Editing a minibinder against a STAS/SEC14 domain-containing protein from Bacillales

Target sequence: MTLPISEVQLADMSGIEVKYYIGAAANRTYDKILLIAYAGQYGFGSSGNSDARFMSAMGVAAMEAWDPSGVILDWSELHYEWGDMLDIVLDIGSAKDVEEPFPLAVIVGPHCEEAVRTLLLGIHSTESLDKFDWVHRDRESAWRYIEAQLAAYA

Starting binder sequence: GYSAHEQEVIDDFTELLRAGELDPEDKESVRTASEEVFGTDIFERHADEIMELVRYLDEQVRQAEAQ

Backbone model:
Amino acid sequence: MTLPISEVQLADMSGIEVKYYIGAAANRTYDKILLIAYAGQYGFGSSGNSDARFMSAMGVAAMEAWDPSGVILDWSELHYEWGDMLDIVLDIGSAKDVEEPFPLAVIVGPHCEEAVRTLLLGIHSTESLDKFDWVHRDRESAWRYIEAQLAAYA
Amino acid sequence: GYSAHEQEVIDDFTELLRAGELDPEDKESVRTASEEVFGTDIFERHADEIMELVRYLDEQVRQAEAQ
Repeated sequence: MTLPISEVQLADMSGIEVKYYIGAAANRTYDKILLIAYAGQYGFGSSGNSDARFMSAMGVAAMEAWDPSGVILDWSELHYEWGDMLDIVLDIGSAKDVEEPFPLAVIVGPHCEEAVRTLLLGIHSTESLDKFDWVHRDRESAWRYIEAQLAAYA
Repeated sequence: GYSAHEQEVIDDFTELLRAGELDPEDKESVRTASEEVFGTDIFERHADEIMELVRYLDEQVRQAEAQ
């Protein structure tokens, strides 16, 4: 009897490249901050659903592997124009702390900022991403934000 | 449905189709509607995908009207 199975690879889900960086928060040696850099093309609309699932899976796997105290989603090299499912990537830390939100920041770049704005606020909104204290445009700003969150929860 | 991001676009195109203000087989009609719906000119980069979306929505509108 032969099982109806086929070999699969997670990397086949998406062309998005994922790189992981980790370091200690200042003066908090046991508090690691994980930065996950996502680069490449996110598919338009539902064509991006496999990209979102891949980005989420790679994030969750990294959270389990390195068990950080905070995470930065670096989308500065992400090309994203429209599609709902990207929001699931924002939830990769939600299971770790039910009583306090897991420290998370997002870095937006020039090829995703407007789409992230409309994802969070709606396509008809004129509001700025500046209303979200967890949205940043560079790694230093995001890192300091996570450090401040960790210090406040201490 | 899906999140508000996709649903808002779907609703906008659907309203235009129901009003007879969007011709799903006219590329210029869809380009114009797309610029209004998305608030920016993305049609040149995604014309095939947007045409496919609009055609799919037109079929849904026609099926709903037939009931």

All structures and binding outcomes here are computational predictions, and none has been measured.

1. What does F38→L + R45→G do to the starting binder? F38 in helix 2 and R45 in the following loop have no contacts to assign, because the starting design cannot be placed reliably on the target. The pair is expected to hurt. The edited binder is also unplaced, so contacts offer no explanation, and the start remains the parent sequence.

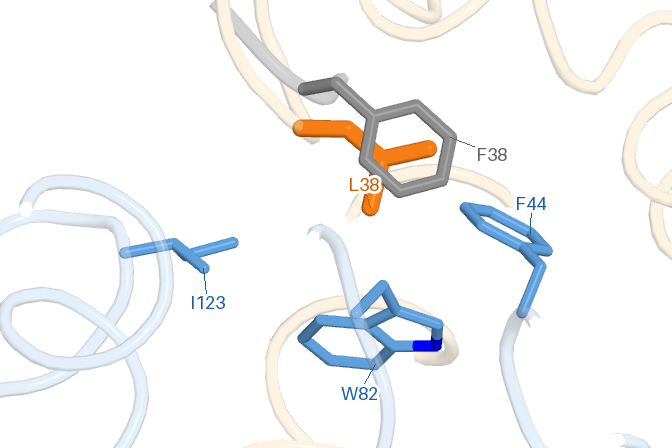
F38→L near target F44, W82 and I123, with the old side chain gray, the new one orange and target residues blue, as in every close-up. In every panel, a dashed line is a polar contact in that particular model; the text follows the consensus of the predictions, so the two can differ.

2. How does A4→P + H5→Q fare in the binder's first helix? Neither old residue has a defined partner. Computed binding goes up, and this candidate becomes the parent sequence. It now has a definite pose, with P4 grazing target G122. Q5 packs against target W82, T118 and L119, and hydrogen bonds to Y80, T118 and the backbone of G83 and A115, while its own backbone bonds to W82. An amide can both donate and accept hydrogen bonds, which probably suits this site, although the proline may share the credit.

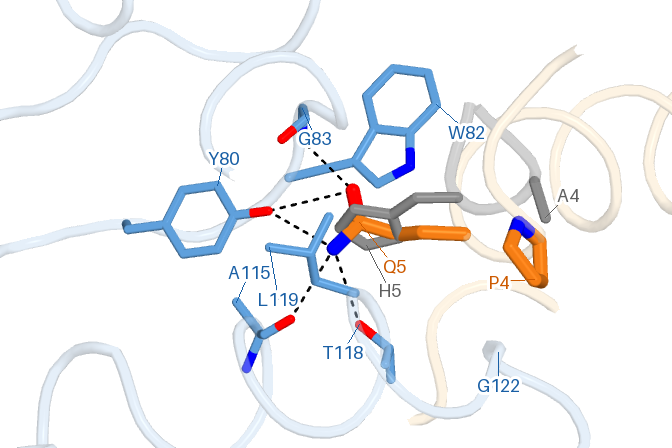
A4→P + H5→Q with target Y80, W82, G83, A115, T118, L119 and G122.

3. What follows from E6→M + E8→D + L53→T? Binder E6 lies against target W82 and the like-charged D84, E8 packs along G122 to H124 and bonds to the backbone of I123 and H124, and L53 in helix 3 rests on W82. The edits are predicted to stabilize the complex, and all are carried forward. M6 and D8 keep their predecessors' partners, T53 has no lasting contact, and P4 now reaches target L120 and L121. Relief of the repulsion with D84 is a plausible reason, but no edit is isolated.

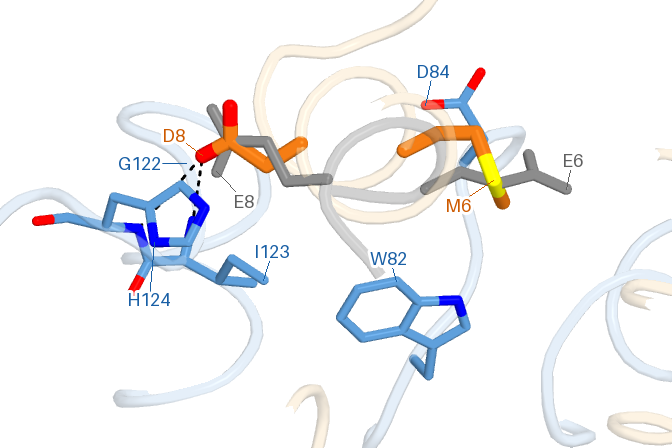
E6→M + E8→D with target W82, D84, G122, I123 and H124.

4. What happens with Y2→K + Q5→F? Binder Y2, in the opening loop, only brushes target D84, while Q5 holds its network of hydrogen bonds. Computed binding goes down, and the parent sequence stays. K2 is as peripheral as the tyrosine. F5 packs on target W82, T118, L119 and I123 but makes no hydrogen bonds, suggesting that hydrophobic bulk cannot replace a polar fit here.

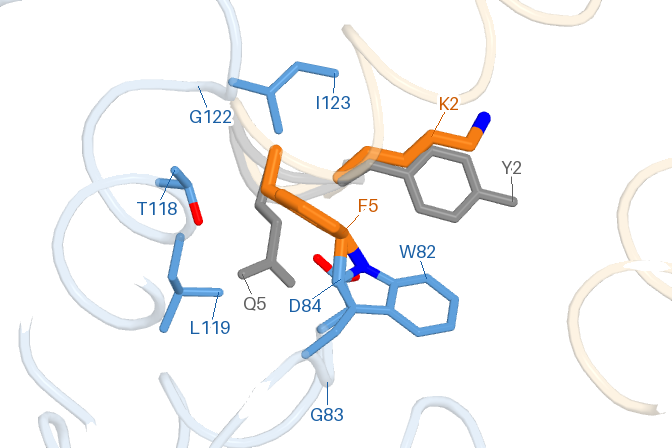
Y2→K + Q5→F with target W82, D84, T118, L119 and I123.

5. What if two binder acids become basic, through D12→R + E49→K? D12 in helix 1 hydrogen bonds to target H124. E49 in helix 3 packs on target F44 and G45 and bonds to the side chains and backbone of S46 and S47. The candidate is expected to hurt and is dropped. R12 finds no steady partner, while K49 packs on F44 and S46 and bonds only to S46. Both sites may prefer a hydrogen bond acceptor, which neither new side chain supplies.

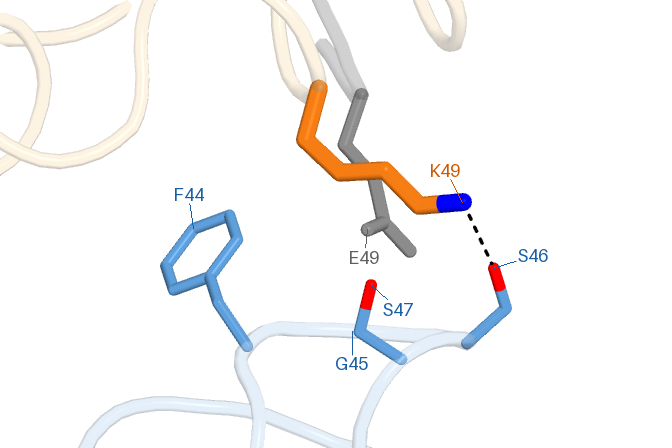
E49→K with target F44, G45, S46 and S47.

6. Where does S3→A + R45→L leave the complex? Binder S3 bonds to target D84 through both its side chain and its backbone, and binder R45 forms a salt bridge with target E81. Computed binding is about unchanged, so the parent sequence is retained. A3 keeps the backbone bond, while L45 has no stable contact. The hydroxyl and the salt bridge apparently add little, perhaps because water competes for such polar partners.

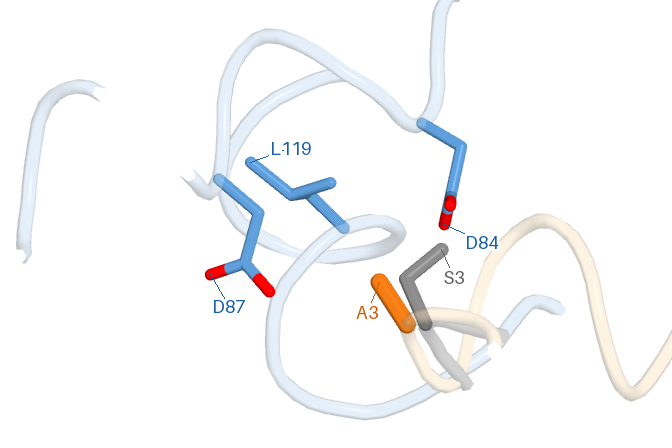
S3→A with target D84, D87 and L119.

7. What comes of E49→Q + I50→Q in helix 3? Binder E49 bonds to target S46 and S47, and both it and I50 pack on F44. The pair is predicted to destabilize the complex severely and is discarded. The binder no longer has a reliable pose, so no new contacts can be read. Putting a polar group where isoleucine meets an aromatic ring could be the cause, but this candidate cannot separate the edits.

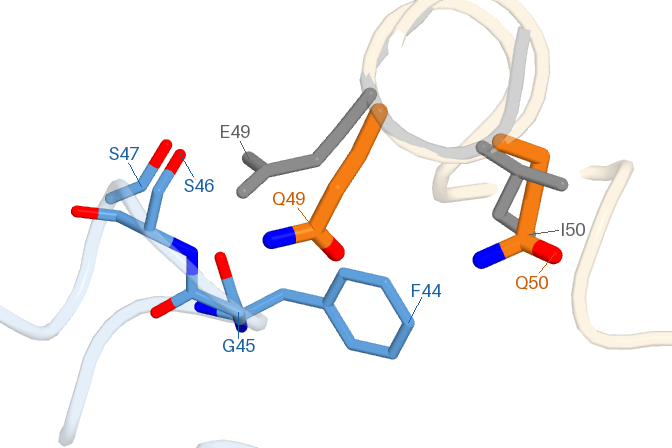
E49→Q + I50→Q laid onto the parent sequence's pose, with target F44, G45, S46 and S47.

8. How does the binder respond to Y2→L + Q5→D? Y2 skims target D84, and Q5 bonds to Y80, T118 and the backbone of G83 and A115. The edits are expected to hurt and are not kept. L2 still only skims D84. D5 packs in the same site and bonds to target W82, but misses the glutamine's bonds, and binder S3 loses its bonds to D84. Aspartate is shorter and cannot donate to backbone carbonyls, so polarity alone is probably not enough.

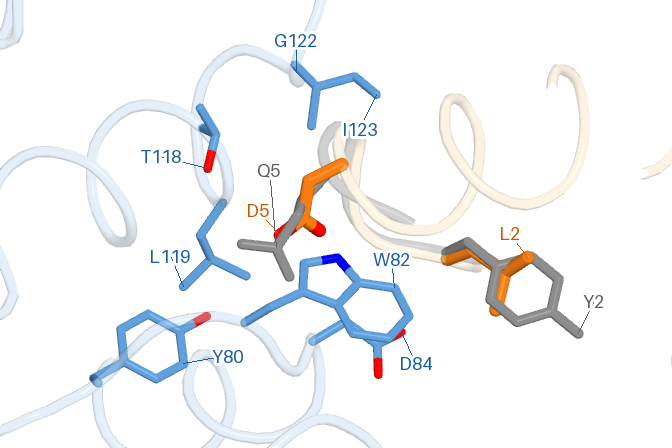
Y2→L + Q5→D with target Y80, W82, D84, T118 and L119.

9. What is the effect of Q5→R + D8→E? Binder Q5 sits among target W82, T118 and L119, and D8 bonds to the backbone of I123 and H124. Computed binding goes down sharply, and the parent sequence stands. No dependable pose remains. Since glutamate at position 8 was compatible with a pose in candidate 2, the likelier cause is arginine, which may be too long and too charged for the glutamine's site.

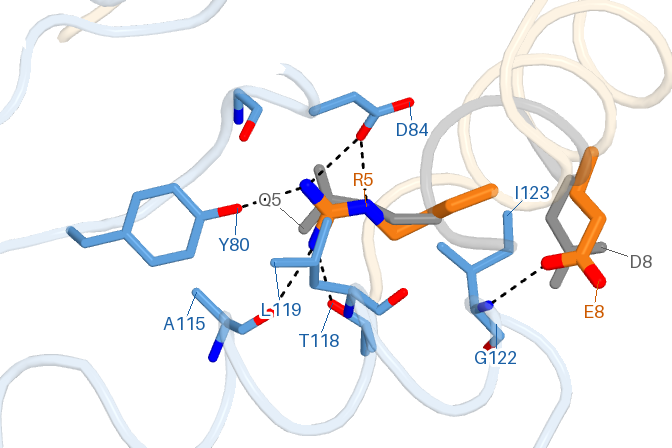
Q5→R + D8→E with target Y80, G83, A115, T118, L119 and I123.

10. What does E49→Q + L57→A bring? Binder E49 lies on target F44 and G45 and bonds to S46 and S47, whereas L57, further along helix 3, has no steady target contact. The pair is expected to help greatly and joins the parent sequence. Q49 packs on F44 and S47 and still bonds to both serines, and binder E52 gains a bond to target S46. A neutral amide may be easier to bury than an acid, though A57 could contribute indirectly. The result also points to I50→Q as the likely trouble in candidate 7.

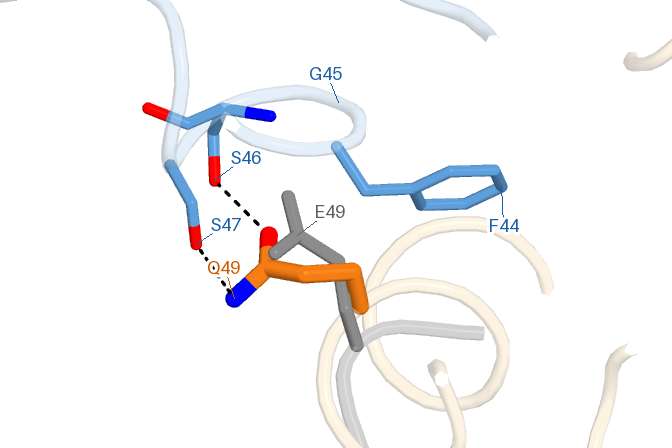
E49→Q with target F44, G45, S46 and S47.

11. What about A19→S + Y56→L? These binder residues, in helices 1 and 3, make no sustained contact with the target. Computed binding goes up, and both edits are adopted. Neither S19 nor L56 settles against the target either, so the contacts do not explain the gain.

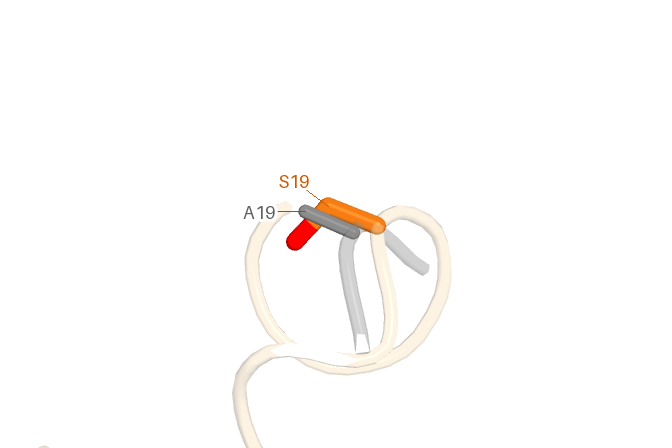
A19→S, with no target residue near enough to draw.

12. How does R45→L + Q49→N play out? Binder R45 pairs with target E81, and Q49 in the current parent sequence packs on F44 and S47 and bonds to S47. The candidate is predicted to destabilize the complex and is set aside. L45 loses the salt bridge. N49 bonds to both target serines, but binder Q5 loses a bond to target W82, and M6 and T53 lose packing there. As R45→L was tolerated in candidate 6, the shorter amide is the likelier cause, perhaps drawing the binder out of position.

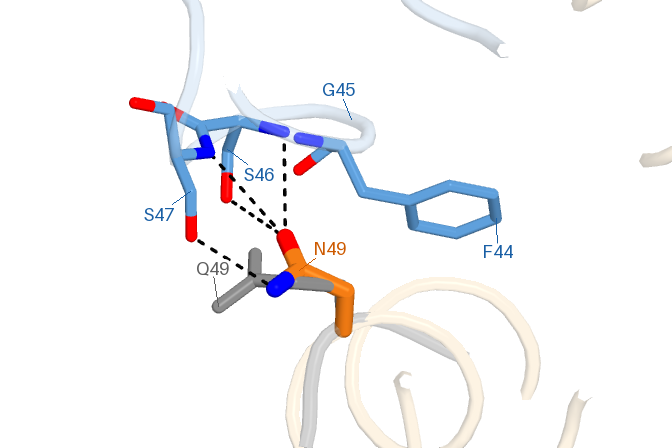
Q49→N with target F44, G45, S46 and S47.

13. What results from S3→N + P4→R + I50→V? Binder S3 bonds to target D84, P4 packs on L120 and L121, and I50 rests on F44. These edits are expected to hurt badly, and none is kept. N3 bonds to the backbone of target G83 and D84, R4 retains the leucine contacts and adds a backbone bond to L119, and V50 hardly reaches F44. Binder Q5 and D8 both lose bonds they had. A shifted helix 1 and thinner packing on F44 could each contribute.

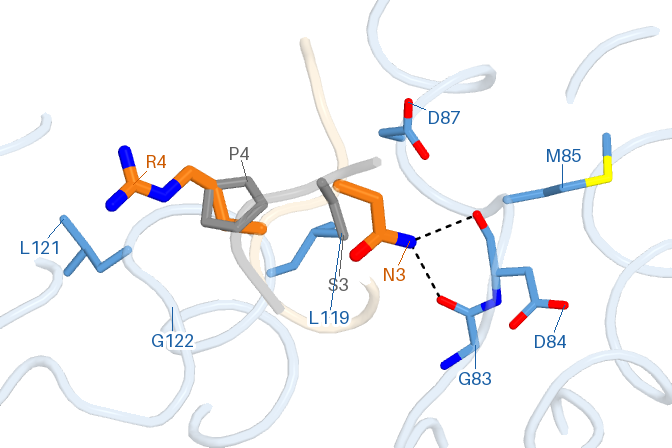
S3→N + P4→R with target G83, D84, L119 and L121.

14. What does the binder make of M6→Q + F38→L? M6 packs on target W82 and D84, and F38 spans F44 and W82 from helix 2. Computed binding goes down, leaving the parent sequence in place. Q6 keeps the methionine's partners, but L38 holds neither aromatic ring. Leucine probably lacks the reach and flat face of phenylalanine, although a more polar residue against W82 may also cost something.

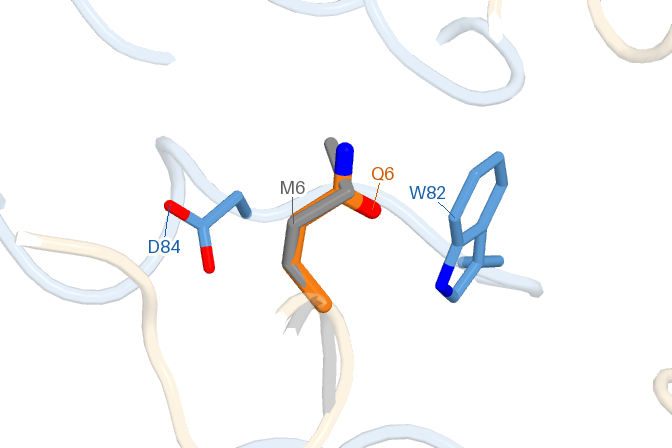
M6→Q with target W82 and D84.

15. What happens when S3→D + P4→K puts charges at the start of helix 1? Binder S3 bonds to target D84, and P4 lies on L120 and L121. The pair is predicted to destabilize the complex strongly and is rejected. D3 only grazes target D84, D87 and L119, and K4 keeps just L121. Binder Y2 now packs on target L90, L120 and W134, while D8 loses its bond to H124. Repulsion from the target's aspartates, loss of the rigid proline, or both may rearrange this end.

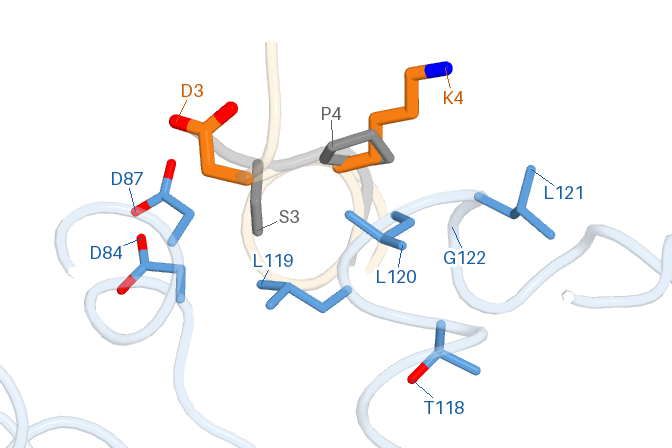
S3→D + P4→K with target D84, D87, L119, L120 and L121.

16. How does P4→W + D8→N + V9→F fare? Binder P4 packs on target L120 and L121, D8 bonds to the backbone of I123 and H124, and V9 touches W82 and I123. Computed binding falls steeply, and the parent sequence is unchanged. W4 merely brushes target D84 and L119, N8 loses the bond to H124, and F9 keeps only W82. Binder Q5 also loses bonds to W82 and T118. The large rings may keep helix 1 from seating, though the edits cannot be judged separately.

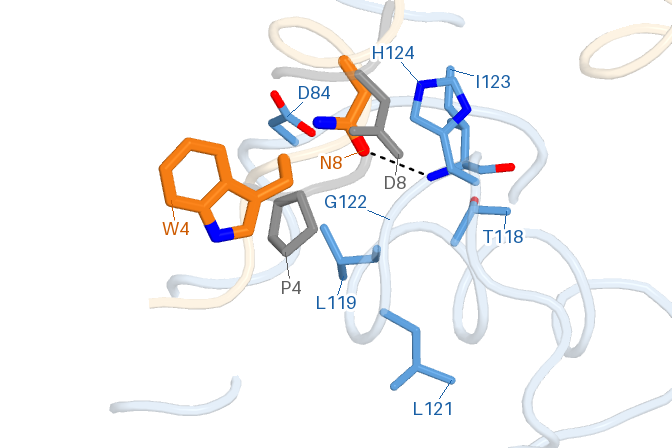
P4→W + D8→N with target D84, L119, L121, I123 and H124.

17. What follows from E36→K + A47→P? Neither binder E36 in helix 2 nor A47 at the start of helix 3 has a regular target partner. The edits are expected to help and enter the parent sequence. The new residues also lack steady contacts, and bonds from binder Q5 to target W82 and from binder H46 to target E81 disappear. The contacts do not account for the gain, though proline might steady the start of the helix.

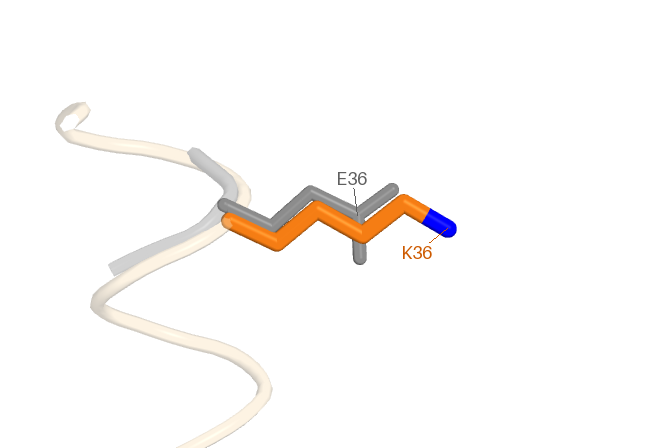
E36→K, with no target residue near enough to draw.

18. What is the effect of D8→N + E52→D? Binder D8 packs along target G122 to H124 and bonds to the backbone of I123 and H124, while E52 in helix 3 bonds to S46. The pair is predicted to destabilize the complex and is not adopted. D52 keeps the serine bond, but N8 loses the bond to H124, as in candidate 16. A carboxylate probably suits these neighboring backbone NH groups better, since both its oxygens can accept hydrogen bonds.

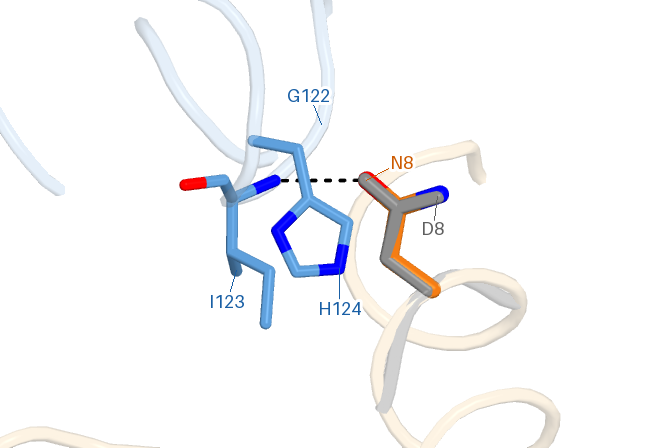
D8→N with target G122, I123 and H124.

The best design is candidate 17, which combines the edits of candidates 2, 3, 10, 11 and 17. It has a confident modelled interface and is predicted to bind far better than the start.

Final binder sequence: GYSPQMQDVIDDFTELLRSGELDPEDKESVRTASEKVFGTDIFERHPDQIMETVRLADEQVRQAEAQ

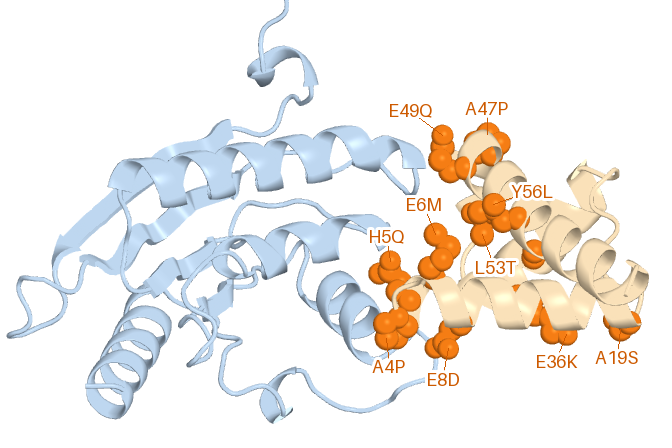
The whole final complex, with the target pale blue, the binder pale orange and side chains that differ from the start as orange spheres.

The predictions favor a binder whose first helix combines close packing with well-placed polar groups, although every candidate changes several residues, so single-position preferences are inferences. Position 5 appears to want glutamine, bonding to target Y80, T118 and the backbone of G83 and A115. Position 8 favors an acid facing the backbone of target I123 and H124, supported by binder D12 at H124. Around them, compact P4 covers target L120 and L121, and hydrophobic M6 and V9 meet W82.

The rest of the modelled interface centers on target F44 and W82. It favors aromatic F38 across both rings and hydrophobic I50 on F44, helped by binder I42 and H46 on F44 and T53 on W82. At target S46 and S47, the predictions favor glutamine at binder position 49, with E52 alongside. The S3 hydroxyl and R45 salt bridge seem dispensable. They argue against replacing Q5, neutralizing D8, putting bulky or charged residues at position 4, placing an acid near target D84, using lysine or asparagine at 49, and shrinking F38 or I50 or making the latter polar.